Student: The target is the XRE-family HTH domain of a DNA-binding transcriptional regulator from Bacillota.

Target sequence: MLVPNELKAARIRGGYSQKKLAQLALLGETSYSKRENGVVPFTINEVSNIAKILNLSSEEIMKIFFNEKVAFDATDKIS

Starting nanobody, numbered sequentially along the chain: QVQLVETGGGLVQAGGSLRLSCATSGFTIRIFPLGWYRQAPGKERELVASITNRGYPIYADSVKGRFTISRDNAKNTISLEMNSLKPDDTAVYYCNILGDSPGLEDNWGQGTQVTVSS

Modelled complex:
């Protein structure tokens, strides 16, 4: 299940407007907006494309598109 | 002095192949996502393939499995390998940067004509 606010945050962090991201994904801007807002689901291919465009880690993909929480600071737990 | 020059078009029979090339100058393509557009007579220009700055390709459904986009940042070139060509692929093909970068994305080349006979 998509977490819309997490996708929006990832897009903004990547420096992408909805228009630019939609263009790269070969989606209409309105079609992309409906998907980012959770009105229309992404297809599996669209998820894969968005993840590659935004250079998302496996952890980020699970958090954004599958509503899975993971530990973000596991590598810093000793320092 | 941003320039984009498309080459490699021509007349080909259905089922044939062509390889388009786009030479860019006046900027470095390394940081930009890029795309190939086509425009048939009386139609709007449409994006058929894109490629991220990291090299991930994305295709329109109409060309998926038949076209391959690639980039060579060192040579400032973008390529489009077209296989299994159909008459519906007949168009003038253009390359450009993608996104909302005013002043850069407004620089179009003359394009290269691809004509696919049945």
């Amino acid at each position: 299940m998509l977490v819309p606010n997490e996708l929006k945050a990832a897009r903004i962090r990547g420096g992408y407007s909805q228009k630019k991201l939609a263009q790269l994904a070969l989606l209409g801007e309105t079609s992309y907006s409906k998907r980012e807002n959770g009105v229309v689901p992404f297809t599996i291919n669209e998820v894969s494309n968005i993840a590659k465009i935004l250079n998302l880690s496996s952890e980020e993909i699970m958090k954004i598109f599958f509503n899975e929480k993971v530990a973000f600071d596991a590598t810093d737990k000793i320092s | 002095q941003v320039q984009l020059v498309e080459t490699g078009g021509g007349l080909v029979q259905a089922g044939g192949s062509l390889r388009l090339s786009c030479a860019t100058s006046g900027f470095t393509i390394r940081i930009f996502p890029l795309g190939w557009y086509r425009q048939a007579p009386g139609k709007e220009r449409e994006l058929v393939a894109s490629i991220t700055n990291r090299g991930y390709p994305i295709y329109a459904d109409s060309v998926k499995g038949r076209f391959t986009i690639s980039r060579d940042n060192a040579k400032n070139t973008i390529s489009l390998e077209m296989n299994s060509l159909k008459p519906d692929d007949t168009a003038v093909y253009y390359c450009n940067i993608l996104g909302d970068s005013p002043g850069l994305e407004d620089n179009w080349g003359q394009g290269t004509q691809v004509t696919v006979s049945s």

Tutor: Every structure here is computed, and each verdict on binding is a prediction from a modelled interface, not a measurement.

Student: What would you expect the binder swaps Ile29Phe/Leu98Ile to do to binding, if anything?

Tutor: Probably nothing, by the prediction, so the starting design remains the incumbent. Position 29 in CDR1 makes no lasting target contact with either side chain. In CDR3, Ile98 rests against target Gln23 and Leu24, as leucine does. Elsewhere, binder Gly99 loses its backbone hydrogen bond to target Gln23, and binder Tyr56 stops packing against target Asn49.

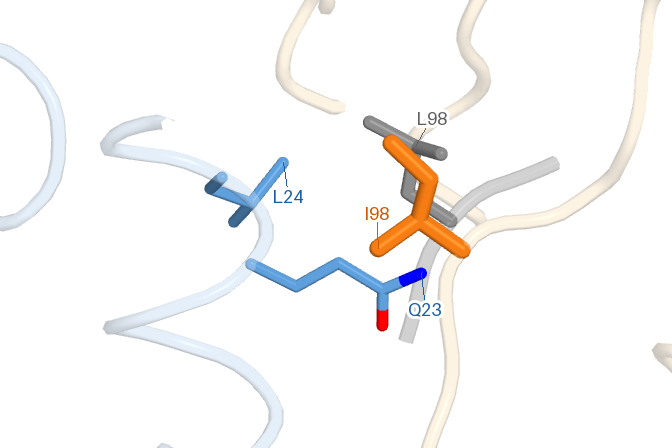
Leu98Ile beside target Gln23 and Leu24, with the old side chain gray, the new one orange and target residues blue. These views use one predicted model apiece and draw its polar contacts as dashes; only those that persist from model to model count as bonds in the text.

Student: Estimate whether Ile58Tyr/Leu98Gln improves, impairs or maintains binding.

Tutor: It likely maintains predicted binding, and the incumbent stays. The pose is different, though. Ile58 in CDR2 lies against target Ala25, Leu26, Asn49 and Ile53, whereas Tyr58 meets target Val70 and Phe72. Gln98 also moves to target Val70. The bulkier ring or the polar amide may fit the original site poorly.

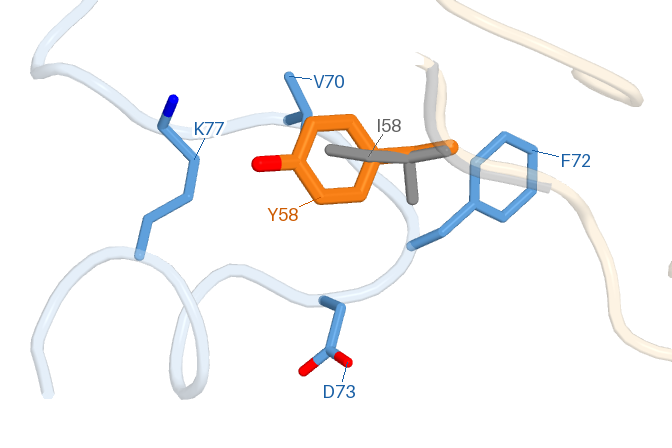
Ile58Tyr with target Val70, Phe72, Asp73 and Lys77, the old binder laid onto the new pose.

Student: Does binding survive Leu34Phe/Leu98Ile intact?

Tutor: Yes, and it is predicted to improve, so both swaps enter the incumbent. Ile98 keeps leucine's contacts with target Gln23 and Leu24, and position 34 in CDR1 has no stable target contact before or after. Those contacts don't explain the gain. Phe34 might support the loops from within, but neither swap is tested alone.

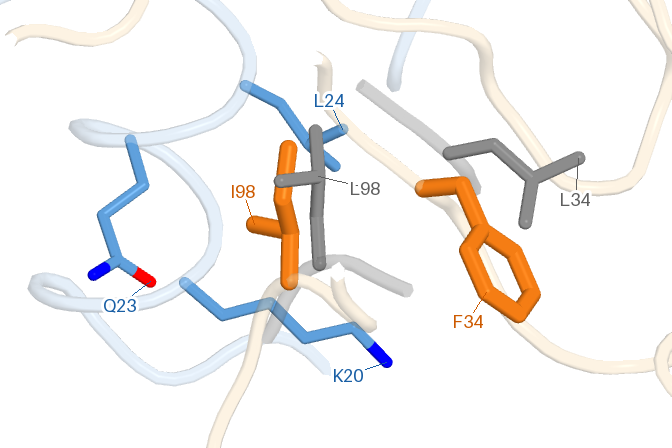
Leu34Phe/Leu98Ile, with target Lys20, Gln23 and Leu24.

Student: What would you expect from Ile51Ala?

Tutor: Probably much weaker binding in the model, so Ile51 stays. This CDR2 residue only grazes target Leu24, and alanine loses even that. So slight a contact hardly accounts for the drop. More plausibly, the larger hydrophobic side chain braces CDR2 against the nanobody's core.

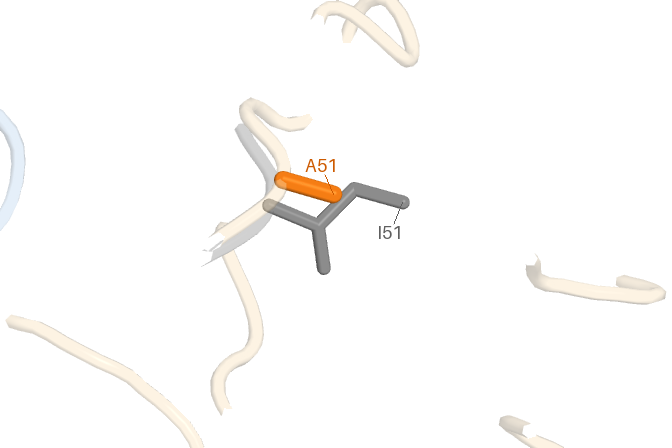
Ile51Ala, with no target residue near enough to be drawn.

Student: Does Asp100Gln improve, impair or maintain binding?

Tutor: It likely impairs predicted binding severely, and is dropped. In the incumbent, Asp100 in CDR3 hydrogen-bonds to target Ser17 and forms a salt bridge with target Lys19. Glutamine, longer and neutral, merely brushes that lysine. The site seems to suit a short, negatively charged side chain.

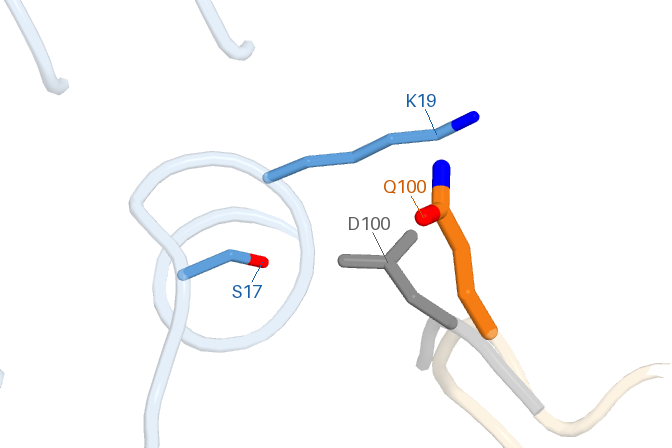
Asp100Gln beside target Ser17 and Lys19.

Student: Does binding survive Ile98Leu/Asp100Lys intact?

Tutor: No, it is predicted to weaken sharply, and the incumbent holds. Leu98 keeps target Leu24 but loses Gln23. Lys100 finds no lasting partner in place of aspartate's bonds to target Ser17 and Lys19. A positive charge near target Lys19 and Lys20 is the natural suspect, though both swaps may contribute.

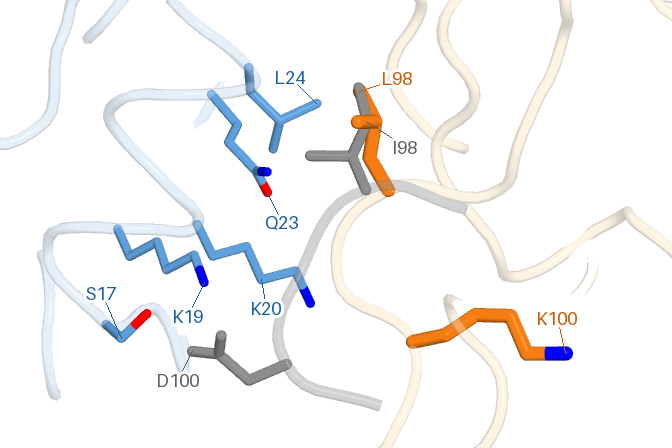
Ile98Leu/Asp100Lys, with target Ser17, Lys19, Lys20, Gln23 and Leu24.

Student: What should Ser50Ile/Ile58Leu do to the strength of binding?

Tutor: Probably weaken it, the model says, so neither is kept. Ser50 in CDR2 both touches target Leu24 and hydrogen-bonds to its backbone. Isoleucine keeps the touch but has no hydroxyl for the bond. Leu58 retains target Ala25, Leu26 and Asn49 but loses Ile53, and the pose shifts. The missing bond may matter, but the two effects can't be separated.

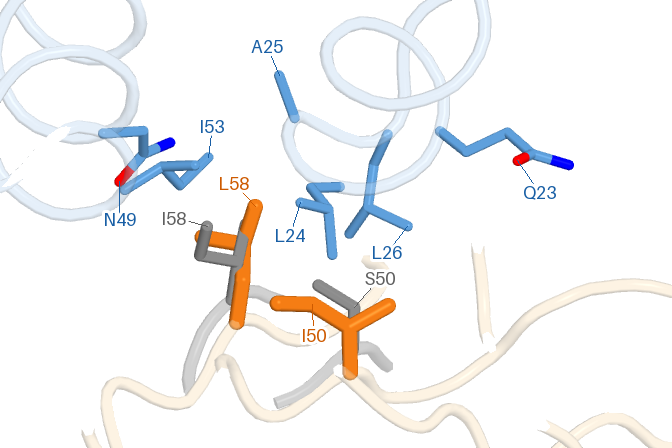
Ser50Ile/Ile58Leu, with target Gln23, Leu24, Ala25, Leu26, Asn49 and Ile53.

Student: Estimate the effect of Asp100Leu.

Tutor: It likely impairs binding badly in the prediction, and Asp100 stays. The model cannot place this variant with confidence, so there are no new contacts to read. Leucine resembles aspartate in shape but cannot bond with target Ser17 or Lys19, which suggests that shape alone is not enough here.

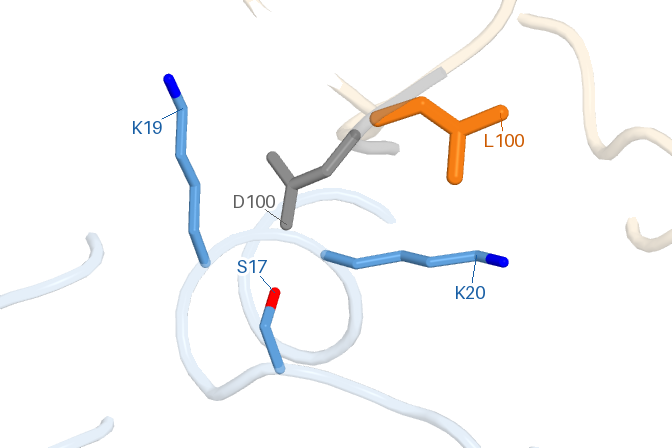
Asp100Leu, with target Ser17, Lys19 and Lys20.

Student: Does binding come through Gly99Ser intact?

Tutor: Yes, and predicted binding improves, so Ser99 joins the incumbent. Glycine's backbone hydrogen bond to target Gln23 goes, and serine only skims target Lys20. Next door, however, binder Asp100 gains a hydrogen bond to the backbone of target Ser17 and packs against Lys20. Framework Leu47 picks up target Gln23, while binder Pro33 loses target Lys20. Serine is less flexible than glycine and may settle CDR3 into a better position.

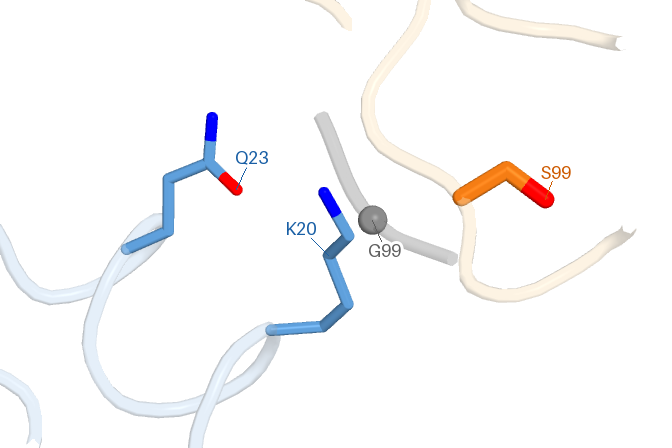
Gly99Ser beside target Lys20 and Gln23.

Student: What would you expect Tyr56Ile to do, if anything?

Tutor: Probably weaken binding greatly, according to the model, so it is discarded. Tyr56 in CDR2 hydrogen-bonds to target Asn49 and lies against both Asn49 and Lys52. Isoleucine reaches only the lysine. The contacts that Leu47 and Asp100 have just gained disappear too. New ones form, including a salt bridge from binder Glu105 to target Lys19, but apparently don't compensate.

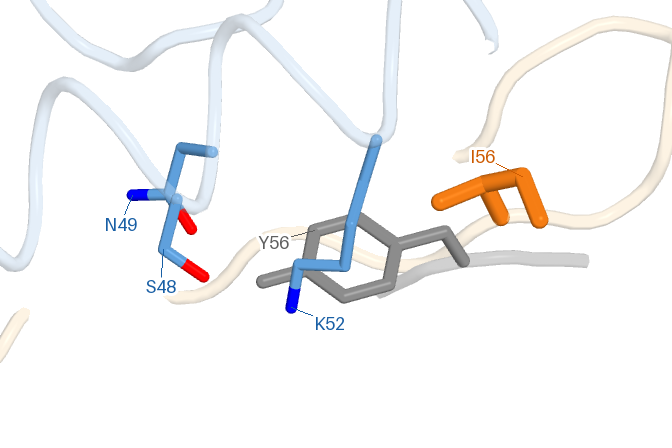
Tyr56Ile beside target Ser48, Asn49 and Lys52.

Student: Does Tyr56Phe/Glu105Phe improve, impair or maintain binding?

Tutor: It likely impairs it heavily in the model, leaving the incumbent unchanged. Phe56 still meets target Lys52 but, lacking the hydroxyl, loses Asn49. In CDR3, Glu105's salt bridge with target Lys20 gives way to a phenylalanine with no settled contact. Binder Pro33 regains target Lys20. The result fits a need for tyrosine's hydroxyl, although the second swap clouds that reading.

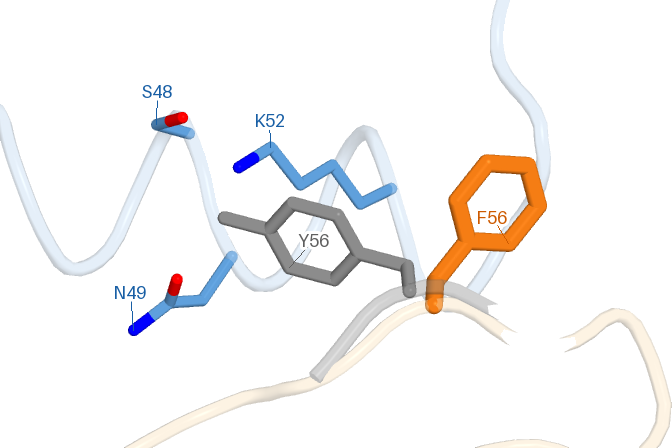
Tyr56Phe beside target Ser48, Asn49 and Lys52.

Student: Does binding survive Pro33Ala/Glu105Tyr intact?

Tutor: No, it is expected to weaken, and neither swap is carried forward. Ala33 in CDR1 sits against target Leu24 just as proline does. Tyr105 gives up the salt bridge with target Lys20 for a glancing contact with Gln23. Losing proline's rigidity could be the cost, as could the change at 105.

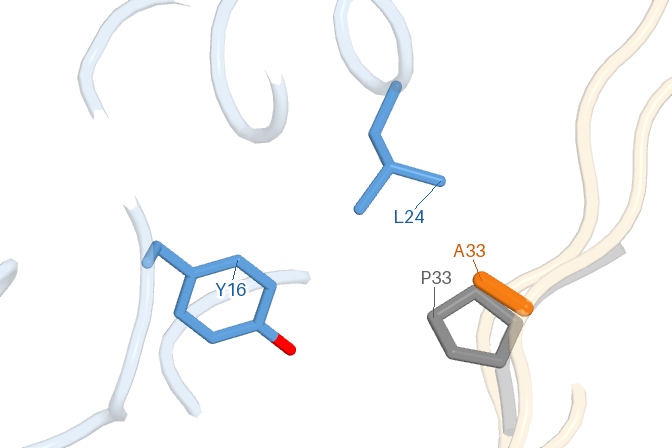
Pro33Ala, with target Tyr16 and Leu24.

Student: What would you expect of Tyr56Asn?

Tutor: Probably a large loss of predicted binding, so Tyr56 remains. Asparagine can form hydrogen bonds, yet here it keeps only the packing against target Lys52 and loses Asn49. Taken with isoleucine and phenylalanine, this suggests the position needs a polar tip held out at tyrosine's length.

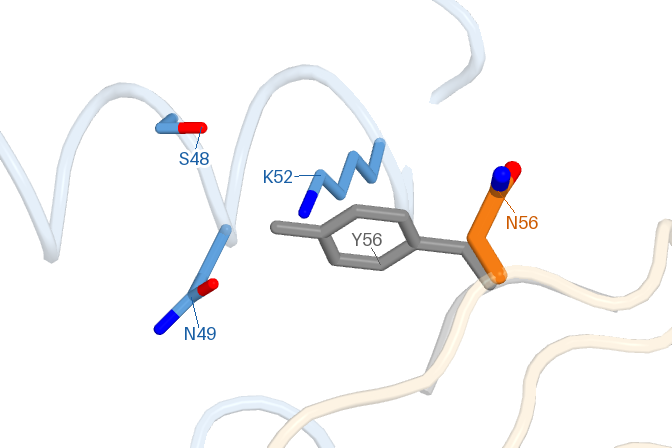
Tyr56Asn beside target Ser48, Asn49 and Lys52.

Student: Estimate what Ser50Gly does to binding.

Tutor: It likely impairs predicted binding by a wide margin, and Ser50 stays. Glycine loses the hydrogen bond to the backbone of target Leu24 and scarcely reaches that residue. Binder Tyr56 also stops packing against target Asn49, and binder Ile58 loses target Ala25. With isoleucine also lacking the bond, I infer that serine's small hydroxyl helps seat CDR2.

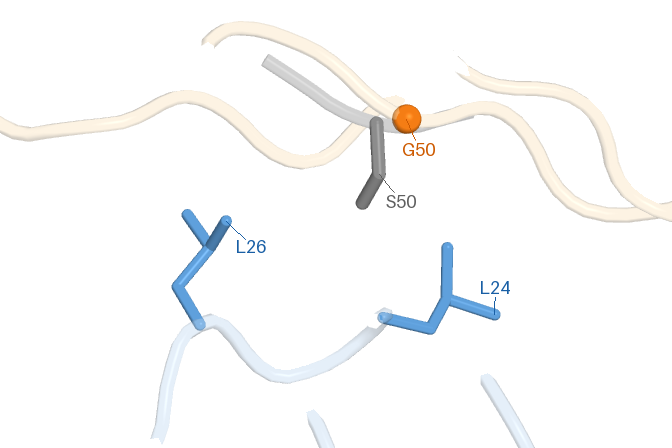
Ser50Gly beside target Leu24 and Leu26.

Student: Does binding survive Ile58Val/Glu105Arg intact?

Tutor: Yes, and it is predicted to improve, making this the incumbent. Val58 keeps target Ala25, Leu26 and Asn49 but loses Ile53. Arg105 gives up the salt bridge with target Lys20 and sits near the like charge of Lys19. Binder Pro33 regains target Lys20, while binder Asp100 loses its packing there and its bond to the backbone of target Ser17. These contacts don't explain the gain, and neither swap can claim it alone. Glu105's salt bridge does appear dispensable.

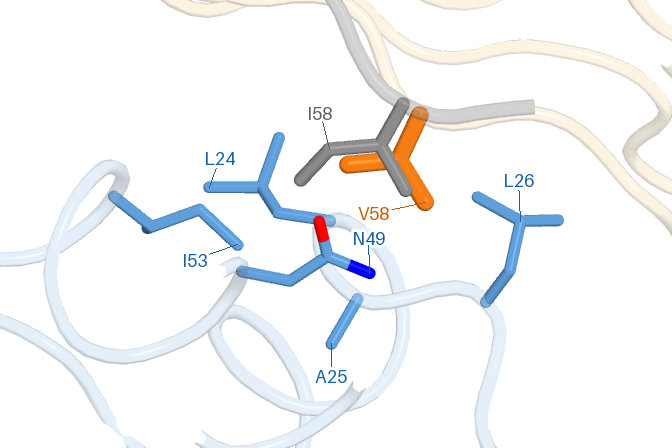
Ile58Val, with target Leu24, Ala25, Leu26, Asn49 and Ile53.

Student: What would you expect Thr52Val to do to binding?

Tutor: Probably weaken it drastically, by the prediction, so Thr52 is retained. This CDR2 threonine rests against target Ile53, whereas the valine variant yields no reliable pose. Valine is nearly the same shape, with a methyl replacing the hydroxyl. That hydroxyl may help organize the loop, though the target contact alone doesn't show this.

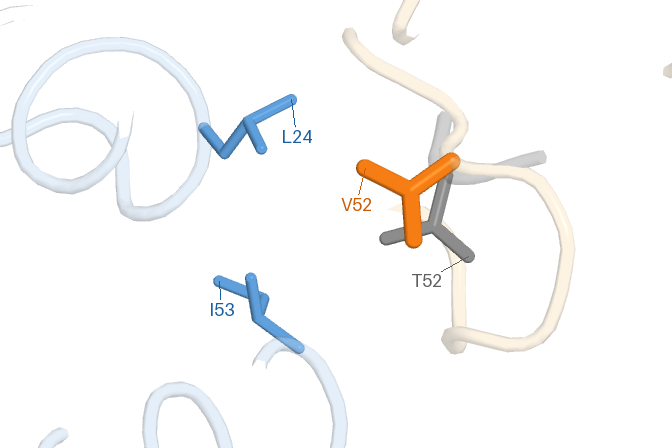
Thr52Val with target Leu24 and Ile53, the variant laid onto the earlier design's pose.

Student: Estimate whether Ile98Val/Asp100His improves, impairs or maintains binding.

Tutor: It likely impairs modelled binding, and the incumbent stands. The binder adopts another pose. Ile98's packing against target Gln23 and Leu24 becomes a faint Val98 contact with target Phe66. Asp100's hydrogen bond to target Ser17 goes, and His100 just grazes target Met1 and Asp76. Changing both CDR3 residues may loosen the hold on the original site.

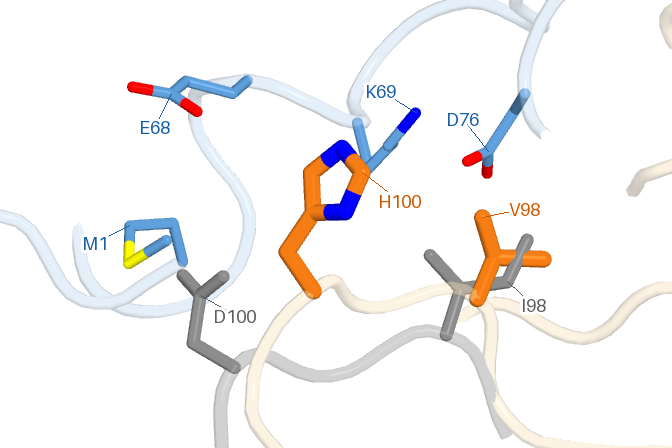
Ile98Val/Asp100His with target Met1, Glu68, Lys69 and Asp76, the old binder laid onto the new pose.

Student: Which design is best overall?

Tutor: The one carrying Leu34Phe/Ile58Val/Leu98Ile/Gly99Ser/Glu105Arg. Its modelled interface is confident, and it is predicted to bind far better than the start.

Final sequence: QVQLVETGGGLVQAGGSLRLSCATSGFTIRIFPFGWYRQAPGKERELVASITNRGYPVYADSVKGRFTISRDNAKNTISLEMNSLKPDDTAVYYCNIISDSPGLRDNWGQGTQVTVSS

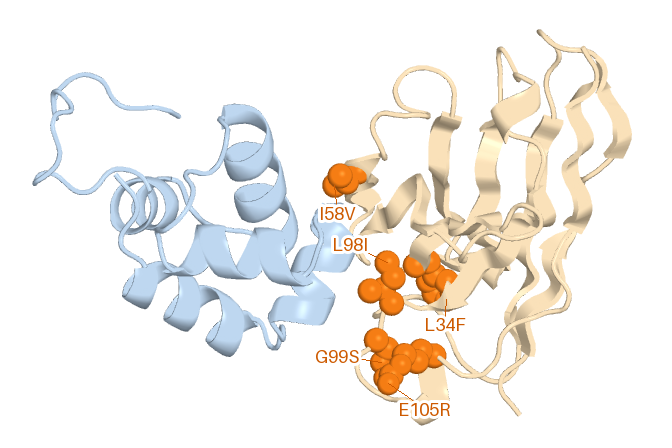
The whole final complex, with the target pale blue, the binder pale orange and side chains that differ from the start as orange spheres.

Student: So what does this target want from a binder?

Tutor: The predictions favor compact, mostly hydrophobic side chains over the target stretch from Gln23 to Leu26, supplied by binder Pro33, Leu47, Val58 and Ile98. Around these they favor precisely placed polar groups: Ser50 bonding to the backbone of target Leu24, Tyr56 reaching target Asn49 while lying against Lys52, and Asp100 bonding to target Ser17 near the positive Lys19. Binder Thr52 rests on target Ile53, and binder Arg54 engages the backbone of target Lys52 and touches Asn55.

Residues with little direct contact count too, so the predictions favor keeping the binder's Ile51 and having serine rather than glycine at 99. Phe34 and Arg105 belong to the best design, but their separate contributions are unknown.

The models argue against neutral or positive replacements for Asp100, shrinking Ile51, and removing the hydroxyl from Ser50, Thr52 or Tyr56, even when the replacement has nearly the same shape.